The target is an enamine/imine deaminase, and the binder is a nanobody.

Target sequence: MSIERLETGARMSRIVKHNGTVYLCGQVCSDAEQNITEQTQTMLNKVEALLEQAGSSKKHMLSATIYVKSMEYFADMNAVWDAWVPEGYAPARACVEAKMARDALLVEISVVAALK

Starting nanobody: QVQLQESGGGLVQAGGSLRLSCAASGRTDSINTIAWFRQTPGKEREFVAAIIFRSGSTLYADSVKGRLTISRGNAKNTVSLQMNVLKPDDTAVYYCAASLLDSDVRYAYWGQGTQVTVSS

Backbone model:
Amino acid sequence: MSIERLETGARMSRIVKHNGTVYLCGQVCSDAEQNITEQTQTMLNKVEALLEQAGSSKKHMLSATIYVKSMEYFADMNAVWDAWVPEGYAPARACVEAKMARDALLVEISVVAALK
Amino acid sequence: QVQLQESGGGLVQAGGSLRLSCAASGRTDSINTIAWFRQTPGKEREFVAAIIFRSGSTLYADSVKGRLTISRGNAKNTVSLQMNVLKPDDTAVYYCAASLLDSDVRYAYWGQGTQVTVSS
């Protein structure tokens, strides 16, 4: 099965598709000046848009790994996640603390999904 | 361990307003979020709005943004949903739900629901 890469730059592809599986590059907020609630909201909006572009959806997520800058953000991040995930369609999820690539980033997500 | 009771539903003309209330009782110290969901017969239950108890931050579904406002109520452990400029598409049973801080169950507790009917 061929590998399809979309929006490929020098360092990474934003979407990789292979064998009915979609891999997104790590997603972060639209504006790192935002608080954790807004950073999570805009991050998940971007995930949803890329999944739809790839022929997937948030109902087709298989795996999600969420990185938070500090566990102090865990409850606020979860409130956004819980509102966003459709009932009955939660992916296999892990959430861990990690140092971010930029200091202002509070949250990042890595998503693997199935095609529709 | 947590009980939720909705109130304030009813019949209203399009363009009108209603205020829903959700009262939480029992062991409320572990609540992270109070949220409102709604459901019409034959459709999936959909998220409407939420308030995060620790921060006071609010979240809204795109379909209701700008028309509905969630806030803490006057009484302890109550949450209000002010619904303005109501449309017939807002007709549904509205449920109050609570999530807990350290639970792997998203919304562990649910109220019985209150009917909102918007006539054209």

The site is mostly helical, taking in target residues T37, Q41, N45, A75, D76, N78, A79, V80, D82 and A83, with N35 and K59 on loops. Numbering runs sequentially along each chain, with no antibody scheme.

All structures and binding changes here are computed predictions, not observations. Each round changes the running best, initially the starting nanobody, and is compared with it.

## Round 1: I52

True or false: with I52->W, the nanobody is predicted to bind less well than the running best.

Prediction: True, far less well. In CDR2, I52 rests against target D76 and A79. With tryptophan, the model cannot place the nanobody confidently, perhaps because the large ring crowds the helix.

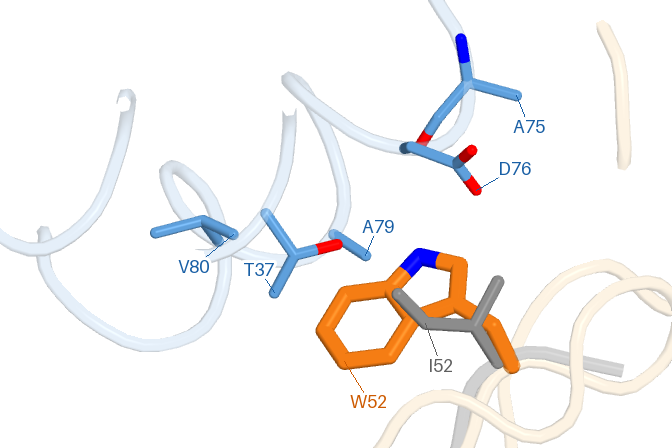
I52->W laid onto the earlier pose near target D76 and A79, with the old side chain gray, the new one orange and target residues blue. Throughout, dashed lines are the polar contacts of just the one model drawn; the text follows the consensus of the predictions, so the two can differ.

## Round 2: S99

Is the S99->H variant expected to bind less or more avidly?

Prediction: Far less avidly. S99, in CDR3, only grazes target D82. Histidine in this setting yields no reliable pose, so there are no new contacts to explain the loss.

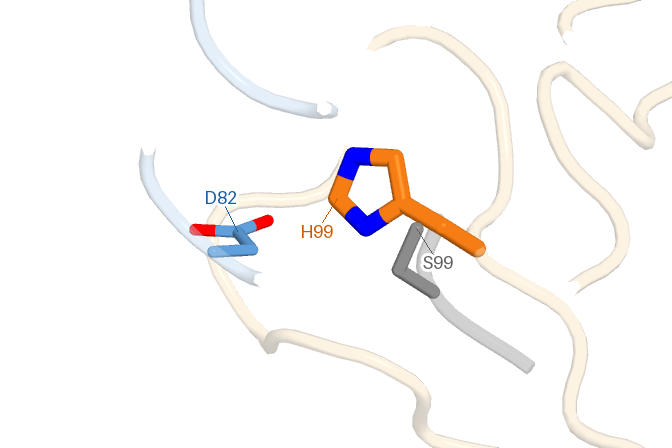
S99->H with target D82.

## Round 3: L59

Evaluate L59->W: better, worse or equivalent in the model?

Prediction: A much worse binder. CDR2's L59 makes nonpolar contact with target A79 and V80. Tryptophan offers more nonpolar surface, but this variant has no dependable placement.

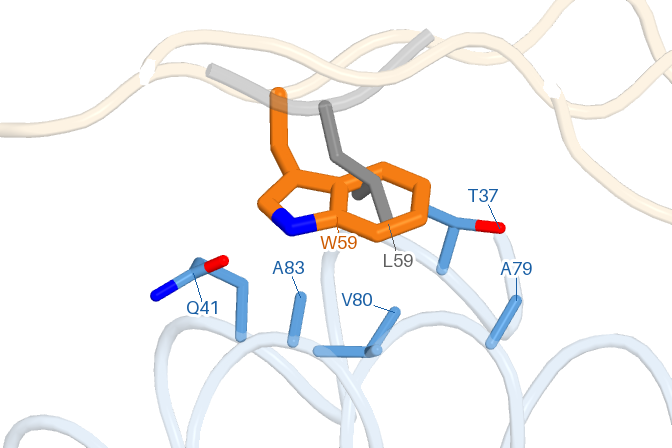
L59->W with target T37, Q41, A79 and V80.

## Round 4: S57 and R106

Do S57->T and R106->N together weaken predicted binding?

Prediction: Yes, greatly. S57 in CDR2 brushes target T37, while R106 in CDR3 lies against target D82 and hydrogen-bonds to the backbone of D82 and V85. The variant's pose is uncertain, and this pair cannot tell us which change is responsible.

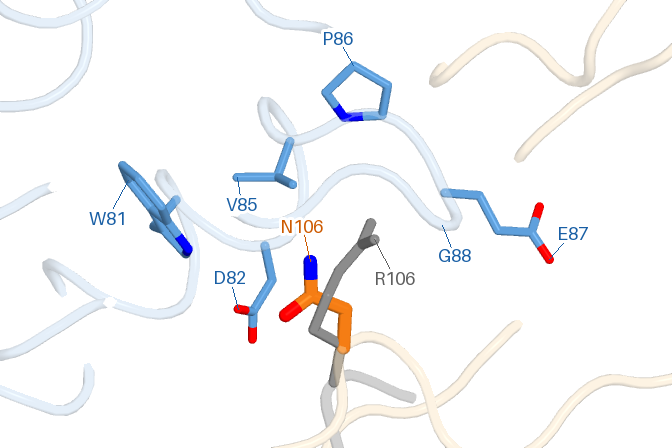
R106->N with target D82, V85 and their neighbors.

## Round 5: R106

True or false: R106->G lowers predicted binding.

Prediction: False; it binds better. Glycine gives up arginine's hydrogen bonds and hardly reaches target D82. Elsewhere, the nanobody's E44 gains a hydrogen bond to target Y89, and its L59 leaves target A79. Removing a long side chain may let CDR3 settle more comfortably. G106 joins the running best.

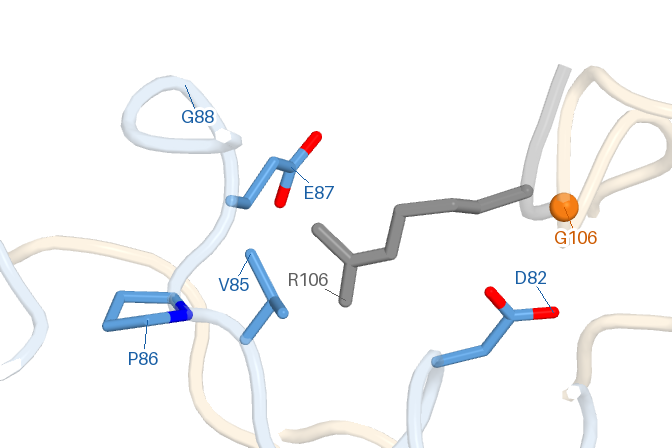
R106->G with target D82, V85 and E87.

## Round 6: L59

Should we expect L59->Y to bind less or more avidly?

Prediction: Far less avidly. The leucine now sits against target Q41 and V80. Tyrosine substitutes a rigid ring with a polar tip, and no convincing pose emerges to show why it fares badly. L59 stays.

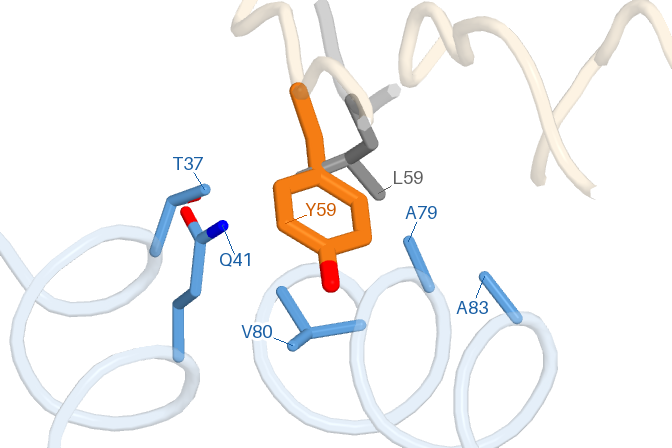
L59->Y with target Q41, A79 and V80.

## Round 7: N32

How does N32->W rate in the model: better, worse or equivalent?

Prediction: A worse binder. N32, in CDR1, touches target A75 and hydrogen-bonds to its backbone. Tryptophan contacts both A75 and D76, moving the hydrogen bond to D76. The broader contact does not pay, possibly because a compact polar residue fits this spot better.

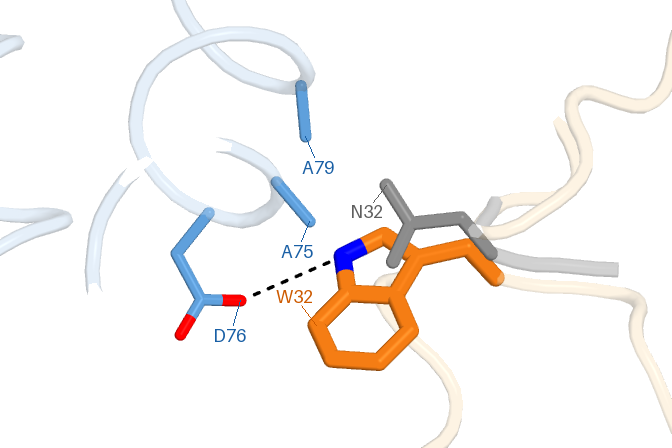
N32->W with target A75, D76 and A79.

## Round 8: G106

Does G106->N weaken predicted binding?

Prediction: Yes, severely. Glycine just skims target D82, and asparagine leaves the pose unresolved, as in round 4. Since glycine also beats arginine, this position may need free space or a flexible backbone.

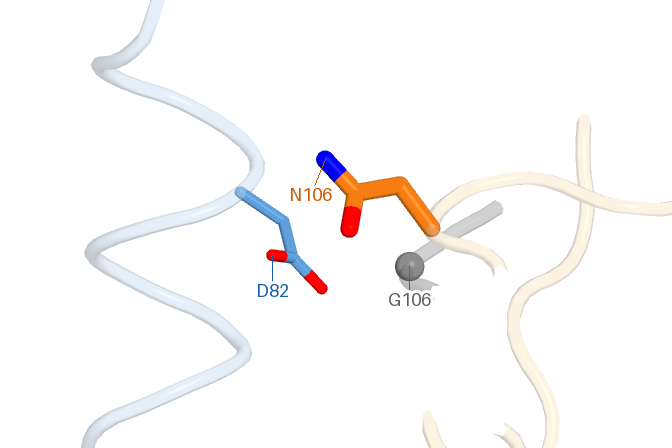
G106->N with target D82.

## Round 9: S57

True or false: with S57->D, the modelled binding falls below the running best.

Prediction: False; it binds about as well. Where serine grazes target T37, aspartate packs against it and hydrogen-bonds to both T37 and N35. The cost of stripping water from a charged group may cancel those gains. S57 stays.

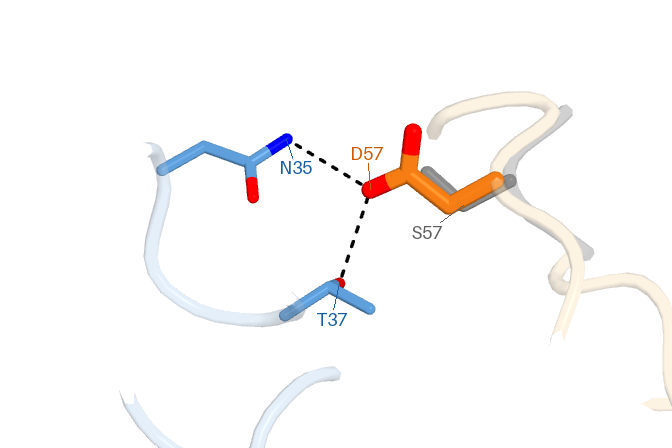
S57->D with target N35 and T37.

## Round 10: S55

Is S55->A predicted to bind less or more avidly?

Prediction: Less avidly. This CDR2 serine has no lasting contact with the target, and alanine only brushes target D76. The contacts do not explain the drop, though the hydroxyl might help shape the loop.

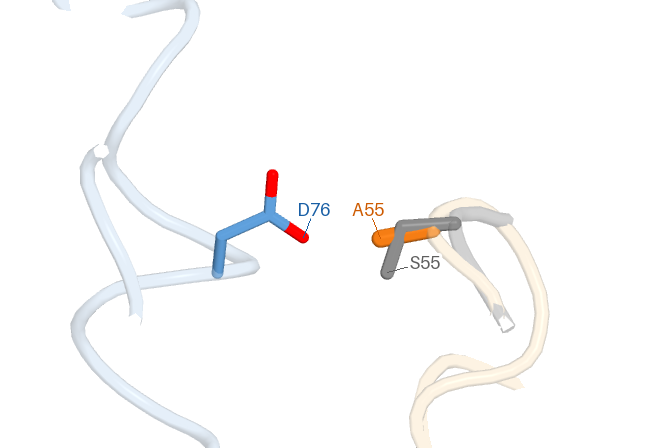
S55->A with target D76.

## Round 11: S99

Evaluate S99->H on the current running best: better, worse or equivalent in the model?

Prediction: A much better binder. Serine makes no steady contact, whereas histidine nestles against target N78, A79 and D82 and hydrogen-bonds to D82. Its ring suits a patch that mixes a small nonpolar residue with polar ones.

Other nanobody contacts shift too. N32 moves its hydrogen bond from the target's A75 backbone to D76, S57 bonds to target N35, and L59 reaches target T37. E44 loses target Y89, and I52 loses target A79.

The only sequence difference from round 2 is G106. Arginine there also contacted target D82, so removing it plausibly makes room for histidine. H99 is carried forward.

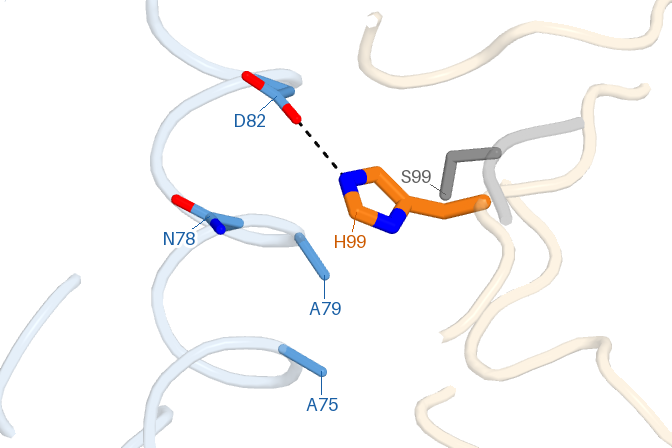
S99->H with target N78, A79 and D82.

## Round 12: T58 and H99

Do T58->Y and H99->W together weaken predicted binding?

Prediction: Yes, sharply. T58 in CDR2 has no stable target contact, while H99 fits against target N78, A79 and D82. The variant cannot be placed with confidence. Tryptophan may be too large for histidine's niche, but the tyrosine could also be at fault.

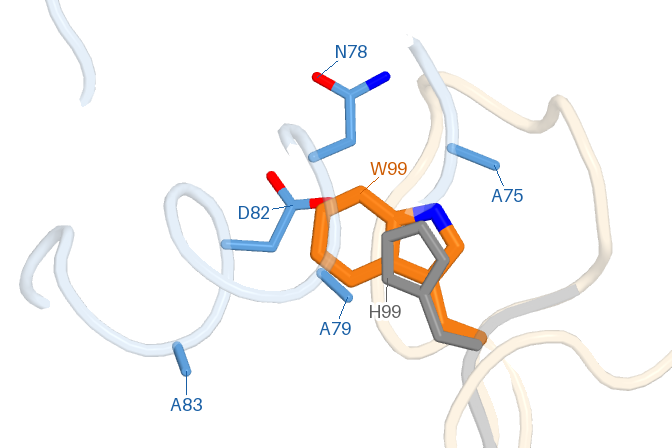
H99->W laid onto the earlier pose near target N78, A79 and D82.

## Round 13: S57 and L59

True or false: with S57->A and L59->W, the nanobody is expected to bind less well.

Prediction: False; it binds better. Alanine gives up serine's hydrogen bond to target N35 and only lightly touches N35 and T37. Tryptophan keeps leucine's contacts with target T37, Q41 and V80 and adds A79, while the nanobody's I52 gains contact with target D76.

The broad ring plausibly bridges the two helices. Yet it fares badly in round 3, so its fit probably depends on A57, H99 or G106. Neither new change can claim the gain alone, and both are kept.

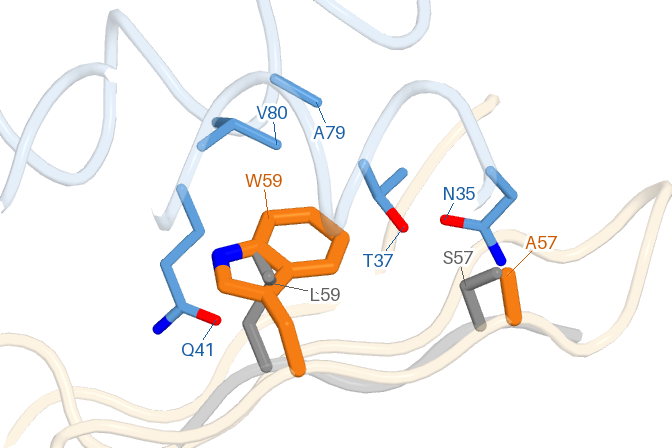
L59->W and S57->A with target N35, T37, Q41, A79 and V80.

## Round 14: N32 and L101

With N32->Y and L101->R, is the modelled binding less or more avid?

Prediction: Less avid. Tyrosine keeps asparagine's hydrogen bond to target D76 and adds contact with A75. In CDR3, L101 grazes target A75, but arginine finds no steady partner. The nanobody's I52 also loses target T37, and H99 loses its packing against target N78 and A79. That disruption may explain the decline, though either change could cause it.

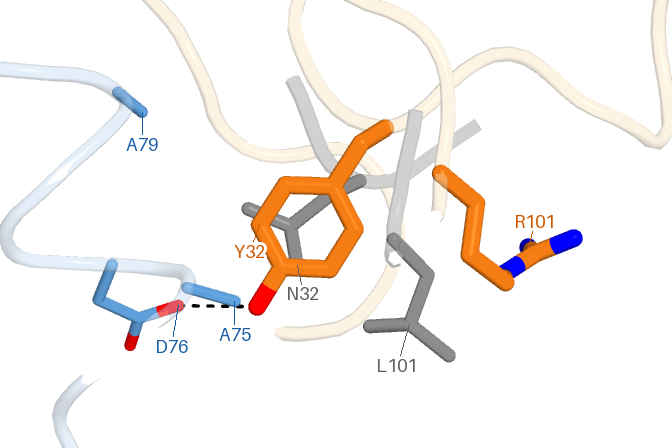
N32->Y and L101->R with target A75, D76 and A79.

## Round 15: H99

What does the model make of H99->N: better, worse or equivalent?

Prediction: A worse binder. Asparagine only brushes target N78, A79 and D82, without histidine's hydrogen bond to D82. The nanobody's N32 loses its bond to target D76 as well. Polarity alone seems insufficient here without the ring's reach and surface.

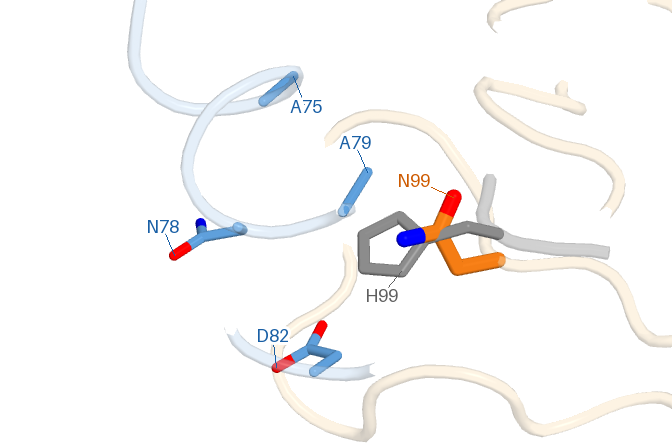
H99->N with target N78, A79 and D82.

## Round 16: W59 and H99

Do W59->L and H99->S together weaken predicted binding?

Prediction: Yes, by a wide margin. Leucine holds target Q41 and V80 but drops T37 and A79, and serine loses all of histidine's steady contacts. The nanobody's T33 and F37 slip off target A79 and A83, respectively. Older contacts return, including E44's bond to target Y89, but apparently cannot compensate. Both rings stay.

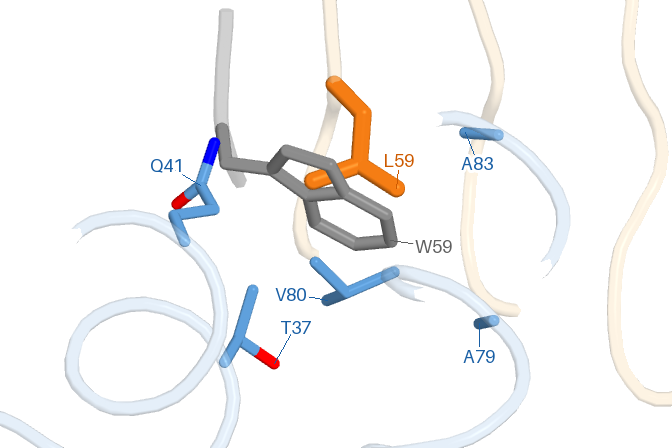
W59->L with target T37, Q41, A79 and V80.

## Round 17: Y107

True or false: Y107->H leaves predicted binding weaker than the running best.

Prediction: True, much weaker. This CDR3 tyrosine lies against target A79, D82 and A83 and hydrogen-bonds to the backbone of A79. Histidine keeps no steady contact, probably because it is too short to reach. The nanobody's H99 also loses target N78, and N32 swings from target D76 back to the A75 backbone. Y107 stays.

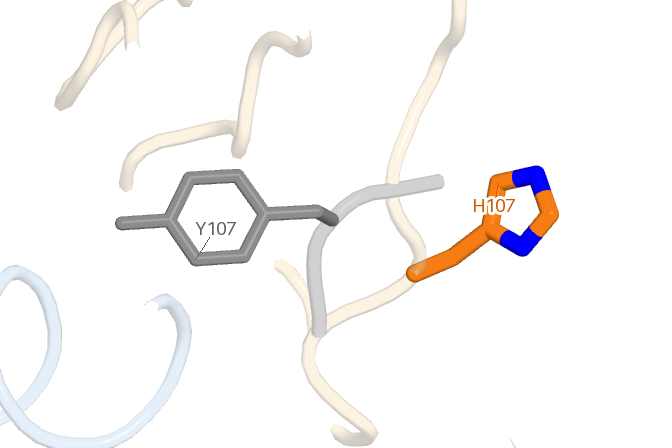
Y107->H with the old binder laid onto the new pose and no target residues drawn.

## What the target favors

The overall best comes from round 13 and carries S57->A, L59->W, S99->H and R106->G. It has a confidently modelled interface and is predicted to bind far better than the start.

Final nanobody: QVQLQESGGGLVQAGGSLRLSCAASGRTDSINTIAWFRQTPGKEREFVAAIIFRSGATWYADSVKGRLTISRGNAKNTVSLQMNVLKPDDTAVYYCAAHLLDSDVGYAYWGQGTQVTVSS

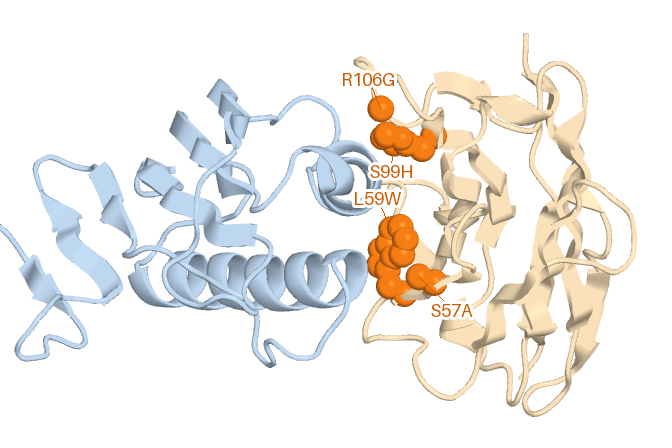
The final complex, with the target pale blue, the binder pale orange and side chains that differ from the start as orange spheres.

The predictions favor covering the target's A79, V80, D82 and A83 with well-fitted rings. On the nanobody, that means histidine at 99 and tyrosine at 107, each combining packing with a hydrogen bond, and glycine at 106 apparently leaving room. Tryptophan at 59 extends the contact to target T37 and Q41, but is favored only in the company of the other final changes.

Around this core, the nanobody's N32 and R54 meet target D76 with a hydrogen bond and a salt bridge, and I52 packs against target T37 and D76. From the framework, F37 and F47 cover target A83, and E44 pairs with target K59.

The predictions argue against large aromatics at nanobody positions 32 and 52, asparagine or arginine at 106, smaller residues at 99 and 107, and alanine at 55. Extra hydrogen bonds from 57 bring no clear gain. Above all, they favor judging each side chain alongside its neighbors, since the same change can hurt one design and help another.